Interviewer: The target is an HTH marR-type domain-containing protein from Alteromonadaceae, with this sequence: MADSTDTFSKIAVLQKLLLSSKIANKRMDEVFSEIDLKKSSFEVLAALLNAAPEYALTPNKLMELTHITSGSMTTRIDKLSKKGWVERISNSSDKRSIKVALTDSGRSVIESAVAKHEEAVDKLLGNLTDKEQQRLLKLLCKLTD

The starting antibody Fv, numbered sequentially along each chain, is: VH: EVQLVESGGGLVQPGKSLKLSCEASGFIVEYYGMHWVRQAPGRGLESVAYISYFGILKKYADAVKGRFTVSRDNAKNLLFLQMNILKSEDTAMYYCARQDYKRSYWGQGTMVTVSS VL: DIQMTQSPSSLPASLGDRVTINCQASQDIGDDVNWYQQKPGKAPKLLIYYANNLADGVPSRFSGSGSGRDSSFTISSLESEDIGSYYCQQKDNGFLTFGPGTKLEIK

The predicted pose of the binder on its target:
């Protein structure tokens, strides 16, 4: 009767959802810790990587794509610049603004991080079949609707 | 159920271009790393191109860099391989593949023959 | 870039034999090695993931091991349906890297 503890219960569903979120966050934090990269830094660098071939975006566009606030974005760009992963450049289409661009070092970091993040997500969900993952996604969408 | 179906192969002259397609069903292609793997007649498997989830990262075998481009159309759930400046050594069966932690999925392949 | 080698390149064997195929990476990959079977005219099939785990539906006569640069793949008792080519494989920042393959032939 291993399934008697898995009998339907509204409270059990909530508890498993919260636990699953905590486990997922812990595993993603382990990935980011291994590469010394905060989640918000990953999001900024990934947005820049996706902006090929220039690998450069304005801070306003970065805020739009990452949903990071103006003050937090400035701090994040400063930290990434100090690490040598981004640099501020002039915006050739609008000289009154600047763009944030990936350096070669920053590009190398985010390329490795994307690959590791993808593998970690695959591993996290690996006990679910594709059909089960699709069903879970549909249920989570309904829950947040 | 997950299925991958390649198309667009055929006979083509050296220096010409060809675009391969892979139709994915049973999953949303945008959310997965996807691969093109080729196999020349009588030879081993050679990975040609990789595109990460959301298309953030693309990688290519040295032999095809600058000539091949991987891309996808997320609205149509399609993966593409644009092959330019084809050479006789590009003759191979081309597979579209997805490899997860515990599972892999492969199409049946589409044959590309580059010959005068 | 990680390069993979395999030995032997060709392996004639008899039904019921224990067969072992070796793979070596150019650098330490730990247990991050998979094994594929490809039967003539078919797409490759995943047999072993992360050195020693059987993929779903794979018979228990197949096994693997690996650590560091070295990994191996074993068929405990060769059966006629095991004819084909075998490849070790790892991921290099998302990109798949295959060994050159081992062609298994039954005498």
């Amino acid at each position: 009767m291993a399934d008697s503890t898995d009998t339907f219960s509204k409270i059990a569903v909530l508890q498993k959802l919260l636990l699953s979120s905590k486990i997922a966050n812990k595993r993603m934090d382990e990935v980011f810790s291994e590469i010394d990269l905060k989640k918000s830094s990953f999001e900024v660098l990934a947005a820049l990587l996706n902006a090929a071939p220039e690998y450069a975006l304005t801070p306003n566009k970065l805020m739009e794509l990452t949903h990071i606030t103006s003050g937090s974005m400035t701090t994040r760009i400063d930290k990434l610049s100090k690490k040598g992963w981004v640099e501020r450049i002039s915006n050739s289409s609008d000289k009154r603004s600047i763009k944030v661009a990936l350096t070669d070092s920053g590009r190398s970091v985010i390329e490795s991080a994307v690959a590791k993040h993808e593998e970690a997500v695959d591993k996290l969900l690996g006990n679910l079949t594709d059909k089960e993952q699709q069903r879970l996604l549909k249920l989570l969408c309904k829950l947040t609707d | 159920e997950v299925q991958l179906v390649e198309s667009g192969g055929g006979l083509v002259q050296p220096g010409k271009s060809l675009k391969l397609s892979c139709e994915a069903s049973g999953f949303i292609v945008e959310y997965y790393g996807m691969h093109w793997v080729r196999q020349a007649p009588g030879r081993g498997l050679e990975s040609v191109a990789y595109i990460s989830y959301f298309g953030i990262l693309k990688k290519y075998a040295d032999a095809v860099k600058g000539r091949f481009t991987v891309s996808r159309d997320n609205a149509k759930n399609l993966l593409f391989l644009q092959m330019n400046i084809l050479k006789s050594e590009d003759t191979a069966m081309y597979y579209c593949a997805r490899q997860d932690y515990k599972r892999s999925y492969w199409g049946q392949g589409t044959m590309v023959t580059v010959s005068s | 870039d990680i390069q993979m080698t395999q030995s032997p390149s060709s392996l004639p064997a008899s039904l019921g034999d224990r067969v072992t195929i070796n793979c070596q990476a150019s650098q330490d990959i730990g247990d991050d090695v998979n094994w594929y079977q490809q039967k003539p005219g078919k797409a490759p099939k995943l047999l072993i993931y992360y050195a020693n785990n059987l993929a779903d539906g794979v018979p228990s006569r197949f096994s693997g091991s690996g650590s560091g640069r070295d990994s191996s793949f074993t068929i405990s008792s060769l059966e006629s349906e095991d004819i084909g080519s075998y490849y070790c494989q790892q991921k290099d920042n998302g990109f798949l890297t295959f060994g050159p393959g081992t062609k298994l032939e039954i005498k």

Designer: All structures and binding effects here are model predictions, and experiments might show something different.

Interviewer: What does VH I56V/L57N/Y101D do?

Designer: It scores far below the start, with no reliable pose. Originally, VH I56 rests against target L49 and V114, VH L57 against target E111, and VH Y101 against target D122 and K123. Smaller side chains probably cover less surface, and aspartate may be repelled by target D122, but the swaps can't be judged separately.

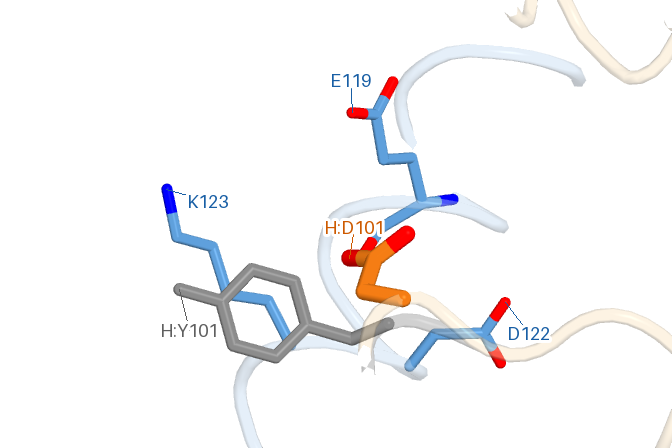
VH Y101D is overlaid on the earlier pose near target E119, D122 and K123, with the old side chain gray, the new one orange and target residues blue. In every panel, a dashed line is a polar contact in that particular model; some don't hold up in repeat predictions, and the text doesn't count them.

Interviewer: And VH L57M alone?

Designer: Predicted affinity rises. Leucine meets only target E111, while methionine also reaches L49 and V114, and VH K59 gains a salt bridge to target E111. A longer, flexible side chain seems to suit this partly hydrophobic helical surface. This becomes the best design so far.

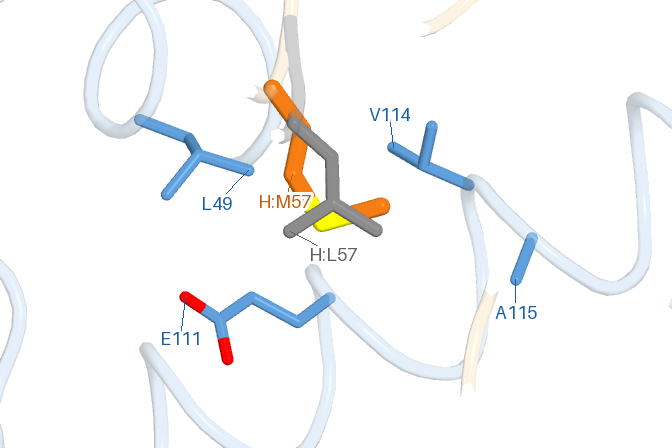
VH L57M is shown with target L49, E111, V114 and A115.

Interviewer: What about VH K102R with VL D32R/K91R?

Designer: The combination is predicted to be advantageous and is carried forward. VL D32 has no stable contact, whereas arginine there forms a salt bridge with target E119. VH R102 keeps the lysine's contact with target G126 and hydrogen bond to N127. VL 91 shifts from grazing target E119 to grazing E118. Reversing a charge beside acidic target residues is a plausible benefit, though it isn't tested alone.

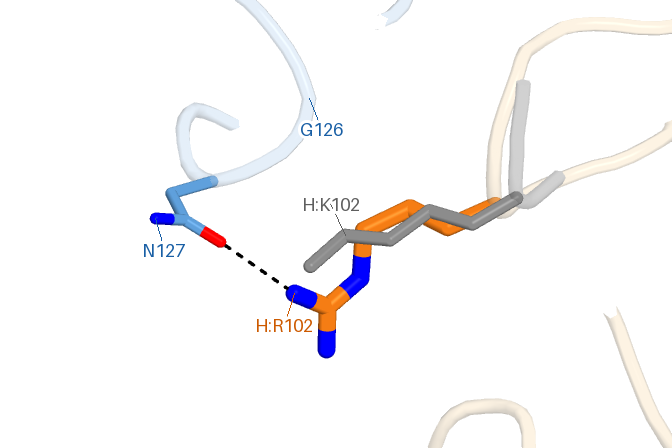
VH K102R is shown with target G126 and N127.

Interviewer: How does VH F27K/Y53P with VL R91G fare?

Designer: Predicted affinity falls steeply, and no dependable pose emerges. VH F27 and VL R91 have only faint contacts beforehand. VH Y53, however, lies against target V114, H117 and E118, hydrogen bonding to H117 and, through its backbone, to E118. Proline lacks the ring, the hydroxyl and the backbone NH, making it the likeliest culprit.

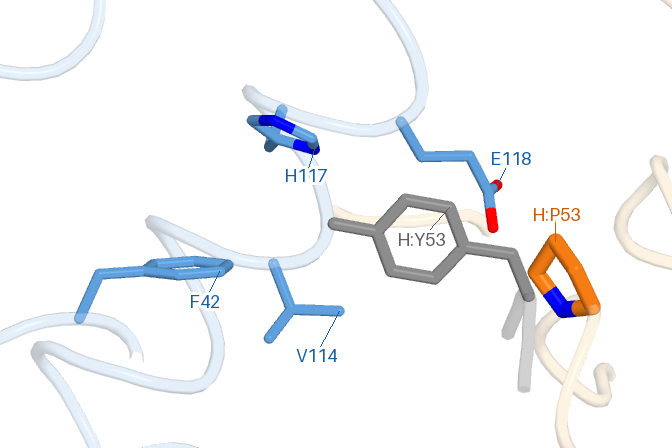
VH Y53P is overlaid on the earlier pose beside target F42, V114, H117 and E118.

Interviewer: What happens with VH Y32S/K58Q and VL V33L?

Designer: Predicted affinity increases, making this the best design so far. VH Y32 only brushes target E118, D130 and Q133, and serine keeps just the faint E118 contact. The other swapped positions have no lasting contact before or after. Nearby, VH F27 settles against target D130, and VH I28 against target Q133 and Q134. VH G26 loses its backbone hydrogen bond to target Q134, and VH I56 loses contact with target A46. The smaller serine may let its loop sit differently.

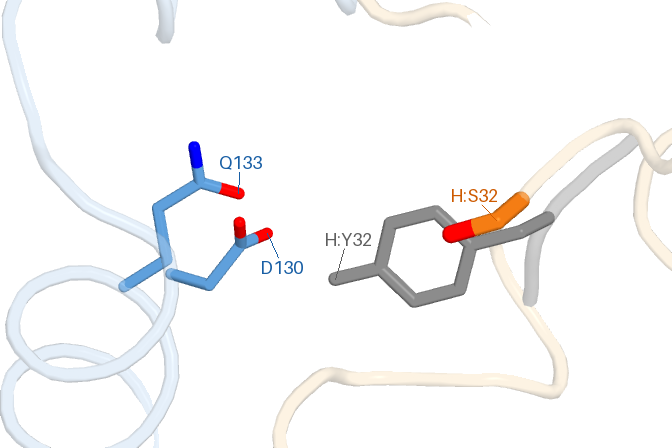
VH Y32S is shown with target D130 and Q133.

Interviewer: Where does VH I56V/M57L/D100S land?

Designer: Below the best design so far. Serine removes a negative charge near target D122 and D130 and touches D122, while valine keeps target N50 and V114 and adds L49. But leucine gives up methionine's contacts with target V114 and A115, and the VH K59 salt bridge disappears. That fits the earlier preference for methionine, and could mask any benefit from serine.

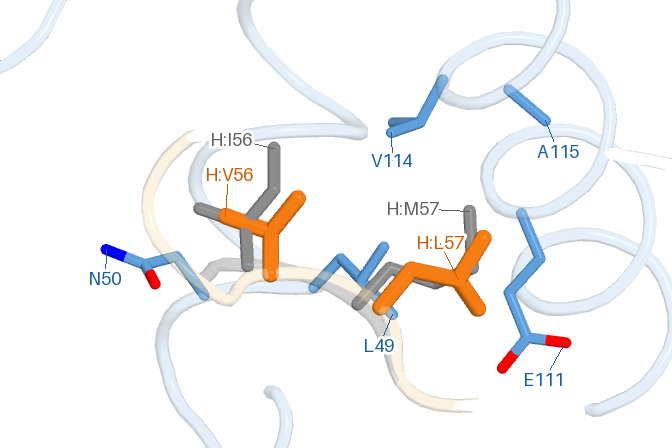
VH M57L and I56V are shown with target L49, N50, E111, V114 and A115.

Interviewer: And VH G33A/Y50F with VL G94S?

Designer: That is predicted to be very damaging. Phenylalanine lacks the hydroxyl for VH Y50's hydrogen bond to target E118, and only skims that residue. The new alanine and serine make faint contacts, much like the glycines. VH Y53 also loses target V114, and VH I28 loses target Q133 and L137. The missing hydroxyl is a reasonable suspect, though replacing glycines could also strain the loops.

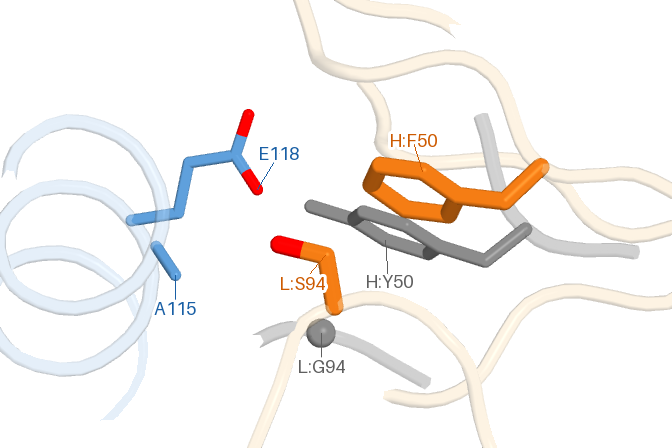
VH Y50F and VL G94S are shown with target A115 and E118.

Interviewer: What comes of VH F27L/Y101E with VL N93S?

Designer: Predicted affinity decreases sharply, and the pose is uncertain. The swaps alter VH F27 against target D130, VH Y101 against target D122 and K123, and VL N93 against target S112. Both variants with an acid at VH 101 fare badly, suggesting repulsion from target D122, although each includes other changes.

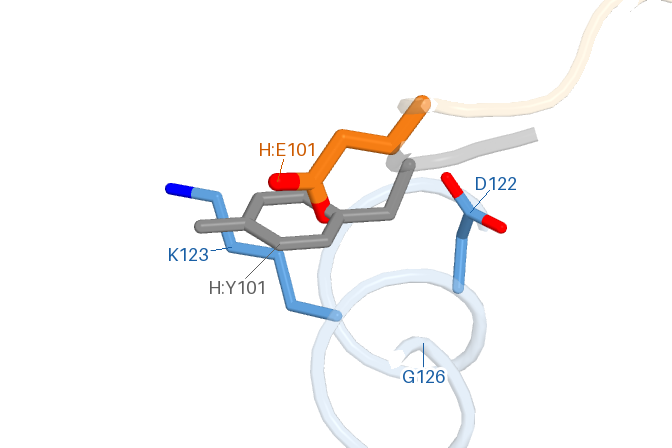
VH Y101E is shown with target D122, K123 and G126.

Interviewer: How about VH G26P/G33V with VL G94S?

Designer: This is expected to hurt a great deal. Valine presses against target E118, which VH G33 only grazes, while proline and serine make just light contacts. VH Y101 gains a backbone hydrogen bond to target D122, but VH V2 and F27 lose target D130, and VH I28 loses target Q133. These loops may need glycine's small size or flexibility.

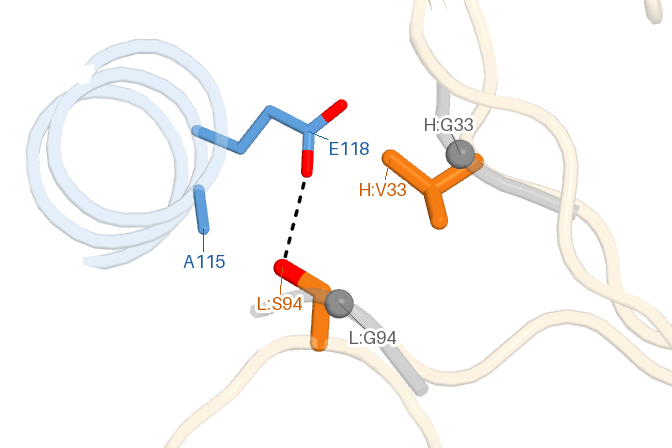
VH G33V and VL G94S are shown with target A115 and E118.

Interviewer: What does VH G26R with VL R91S/G94Y give?

Designer: It scores far below the best design so far. VH R26 makes a backbone hydrogen bond to target Q134 and VL Y94 leans on target A115, where the glycines make only passing contact. VL S91 loses the arginine's faint reach to target E119 and D122. VH F27 slips off target D130, and VH I28 off target Q133 and Q134, which may outweigh the gains.

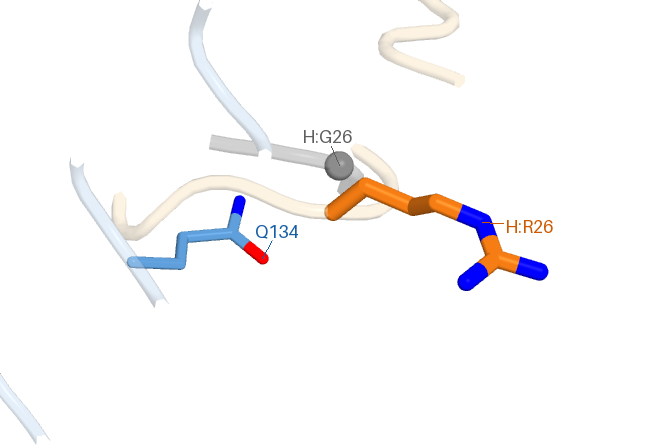
VH G26R is shown with target Q134.

Interviewer: And VH M57Y/Y105I with VL N93E?

Designer: Predicted affinity falls a long way. Tyrosine at VH 57 keeps methionine's partners, and VL E93 adds a hydrogen bond to target S112 and contact with A115. Isoleucine, though, cannot replace VH Y105's hydrogen bond to target D130, and VH F27 and I28 again lose target D130, Q133 and Q134. The trouble may lie at that end of the site.

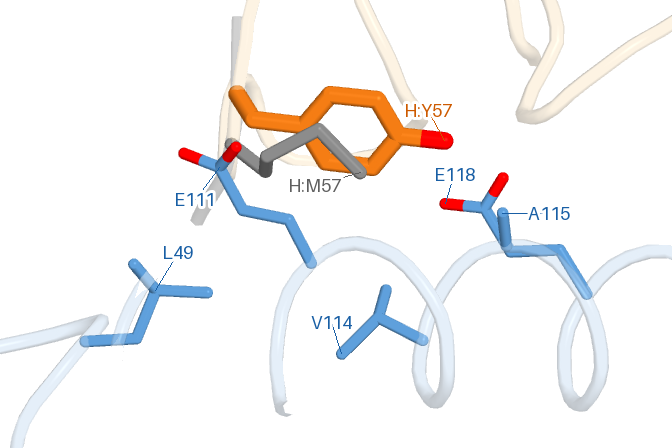
VH M57Y is shown with target L49, E111, V114, A115 and E118.

Interviewer: What about VH I28D/I56V/M57L?

Designer: It is predicted to be severely damaging. VH I28 covers target Q133, Q134 and L137, but aspartate holds none of them, probably because a short, charged group suits that surface poorly. VH V56 keeps isoleucine's partners. VH L57 again retains only target E111, and the VH K59 salt bridge goes. A new one between VL R91 and target D122 apparently can't compensate.

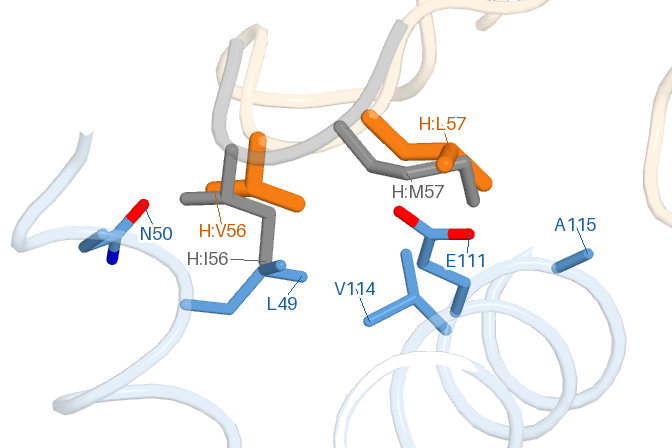
VH M57L and I56V are shown with target L49, N50, E111, V114 and A115.

Interviewer: How does VH I28D/R103H with VL D92N compare?

Designer: Predicted affinity decreases greatly. VH D28 again loses the isoleucine's contacts. VH R103 hydrogen bonds to the backbone of target G126 and L128, whereas histidine, presumably too short, only brushes G126. VL 92 has no stable contact either way. Either VH swap could account for the drop.

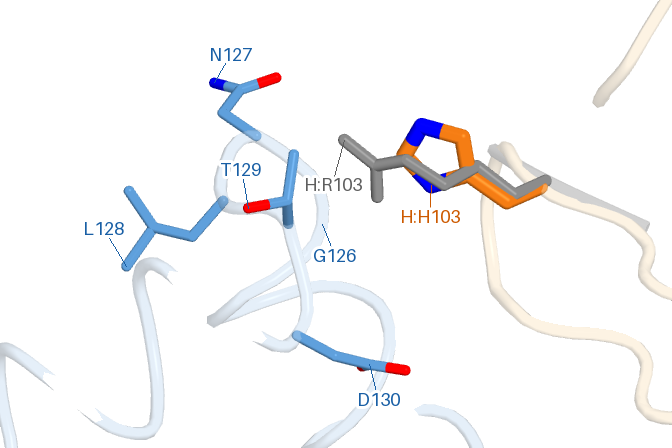
VH R103H is shown with target G126, N127, L128, T129 and D130.

Interviewer: What does VL L96A do by itself?

Designer: It is expected to hurt. Neither residue makes lasting contact with the target, yet VH K59 loses its salt bridge to target E111 and VL N93 loses target S112. The leucine may support the neighboring loops from within the antibody.

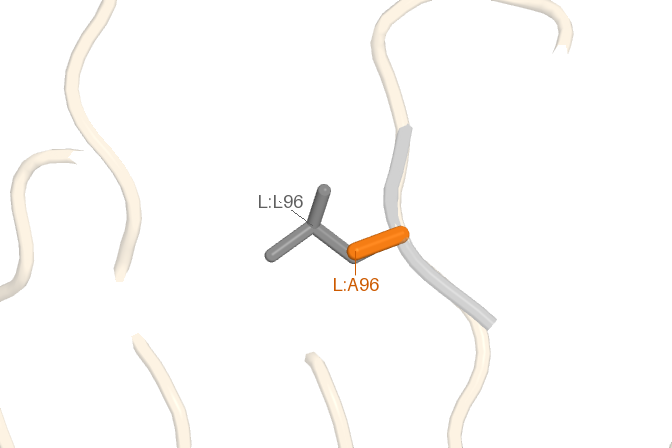
VL L96A is shown, with no target residue close enough to draw.

Interviewer: And VH Y31L/Y101R with VL R32T?

Designer: Together they are predicted to be tolerated, scoring about level, so the best design so far stays. VH R101 keeps contact with target K123 despite their like charges, and makes a backbone hydrogen bond to target D122. VH L31 loses a faint contact with target L137, VL T32 loses the salt bridge to target E119, and VH R102 lets go of target G126 and N127. The contacts don't readily explain the tie.

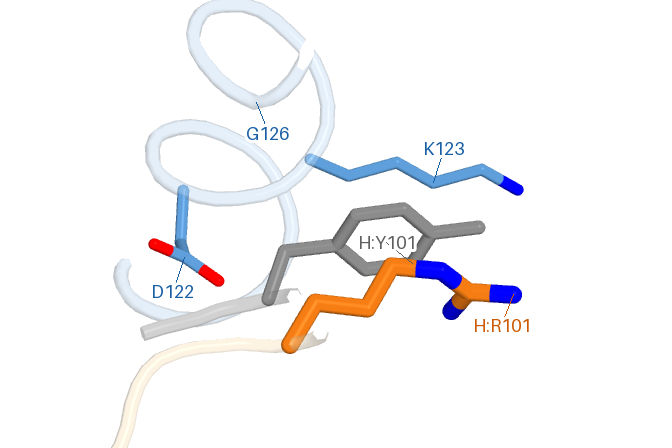
VH Y101R is shown with target D122, K123 and G126.

Interviewer: What about VL G30S?

Designer: Predicted affinity is essentially unchanged, and the swap isn't kept. Neither glycine nor serine engages the target steadily, so there seems little to gain or lose.

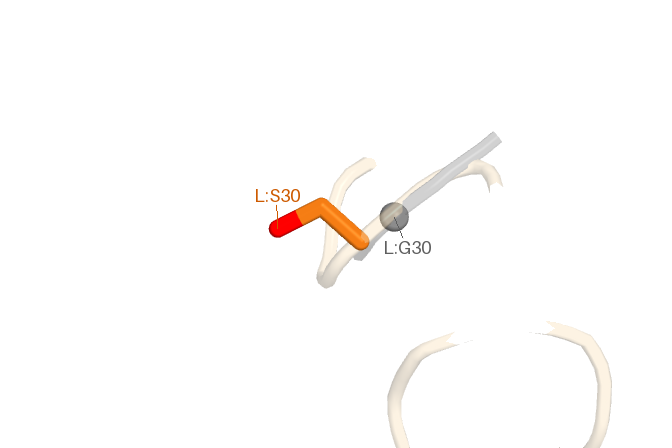
VL G30S is shown, with no target residue near enough to draw.

Interviewer: Which design is best overall?

Designer: The one carrying VH Y32S/L57M/K58Q/K102R and VL D32R/V33L/K91R. It scores far above the start, with a confidently predicted interface: VH: EVQLVESGGGLVQPGKSLKLSCEASGFIVEYSGMHWVRQAPGRGLESVAYISYFGIMQKYADAVKGRFTVSRDNAKNLLFLQMNILKSEDTAMYYCARQDYRRSYWGQGTMVTVSS VL: DIQMTQSPSSLPASLGDRVTINCQASQDIGDRLNWYQQKPGKAPKLLIYYANNLADGVPSRFSGSGSGRDSSFTISSLESEDIGSYYCQQRDNGFLTFGPGTKLEIK

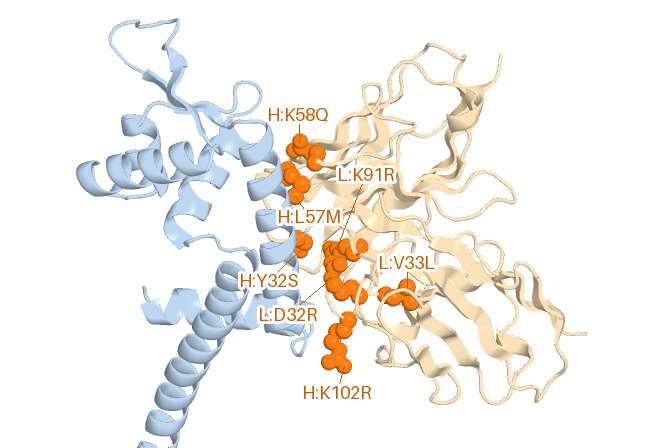
The final complex is shown with the target pale blue, the binder pale orange and side chains that differ from the start as orange spheres.

Interviewer: So what does this target want from a binder?

Designer: The predictions favor nonpolar contacts at both ends of an acidic site. At one end, VH M57 covers target E111, V114 and A115, beside VH I56 and the VH K59 salt bridge. At the other, hydrophobic VH I28 covers target Q133, Q134 and L137, with VH F27 against target D130.

They also favor tyrosines and arginines that donate hydrogen bonds: VH Y50 and Y53 around target H117 and E118, VH R98 and Y105 at target D130, and VH R103 reaching the backbone of target G126 and L128. VH 101 appears to accept tyrosine or arginine. VL R32 pairs with target E119, though a variant without it scores about level.

They argue against acids at VH 28 or 101, proline at VH 53, leucine in place of VH M57, and replacing the glycines at VH 26, VH 33 and VL 94. VL L96 seems to need its bulk even without a steady target contact. Of these preferences, only methionine at VH 57 and leucine at VL 96 rest on single swaps, and the others are inferred from contacts and combined changes.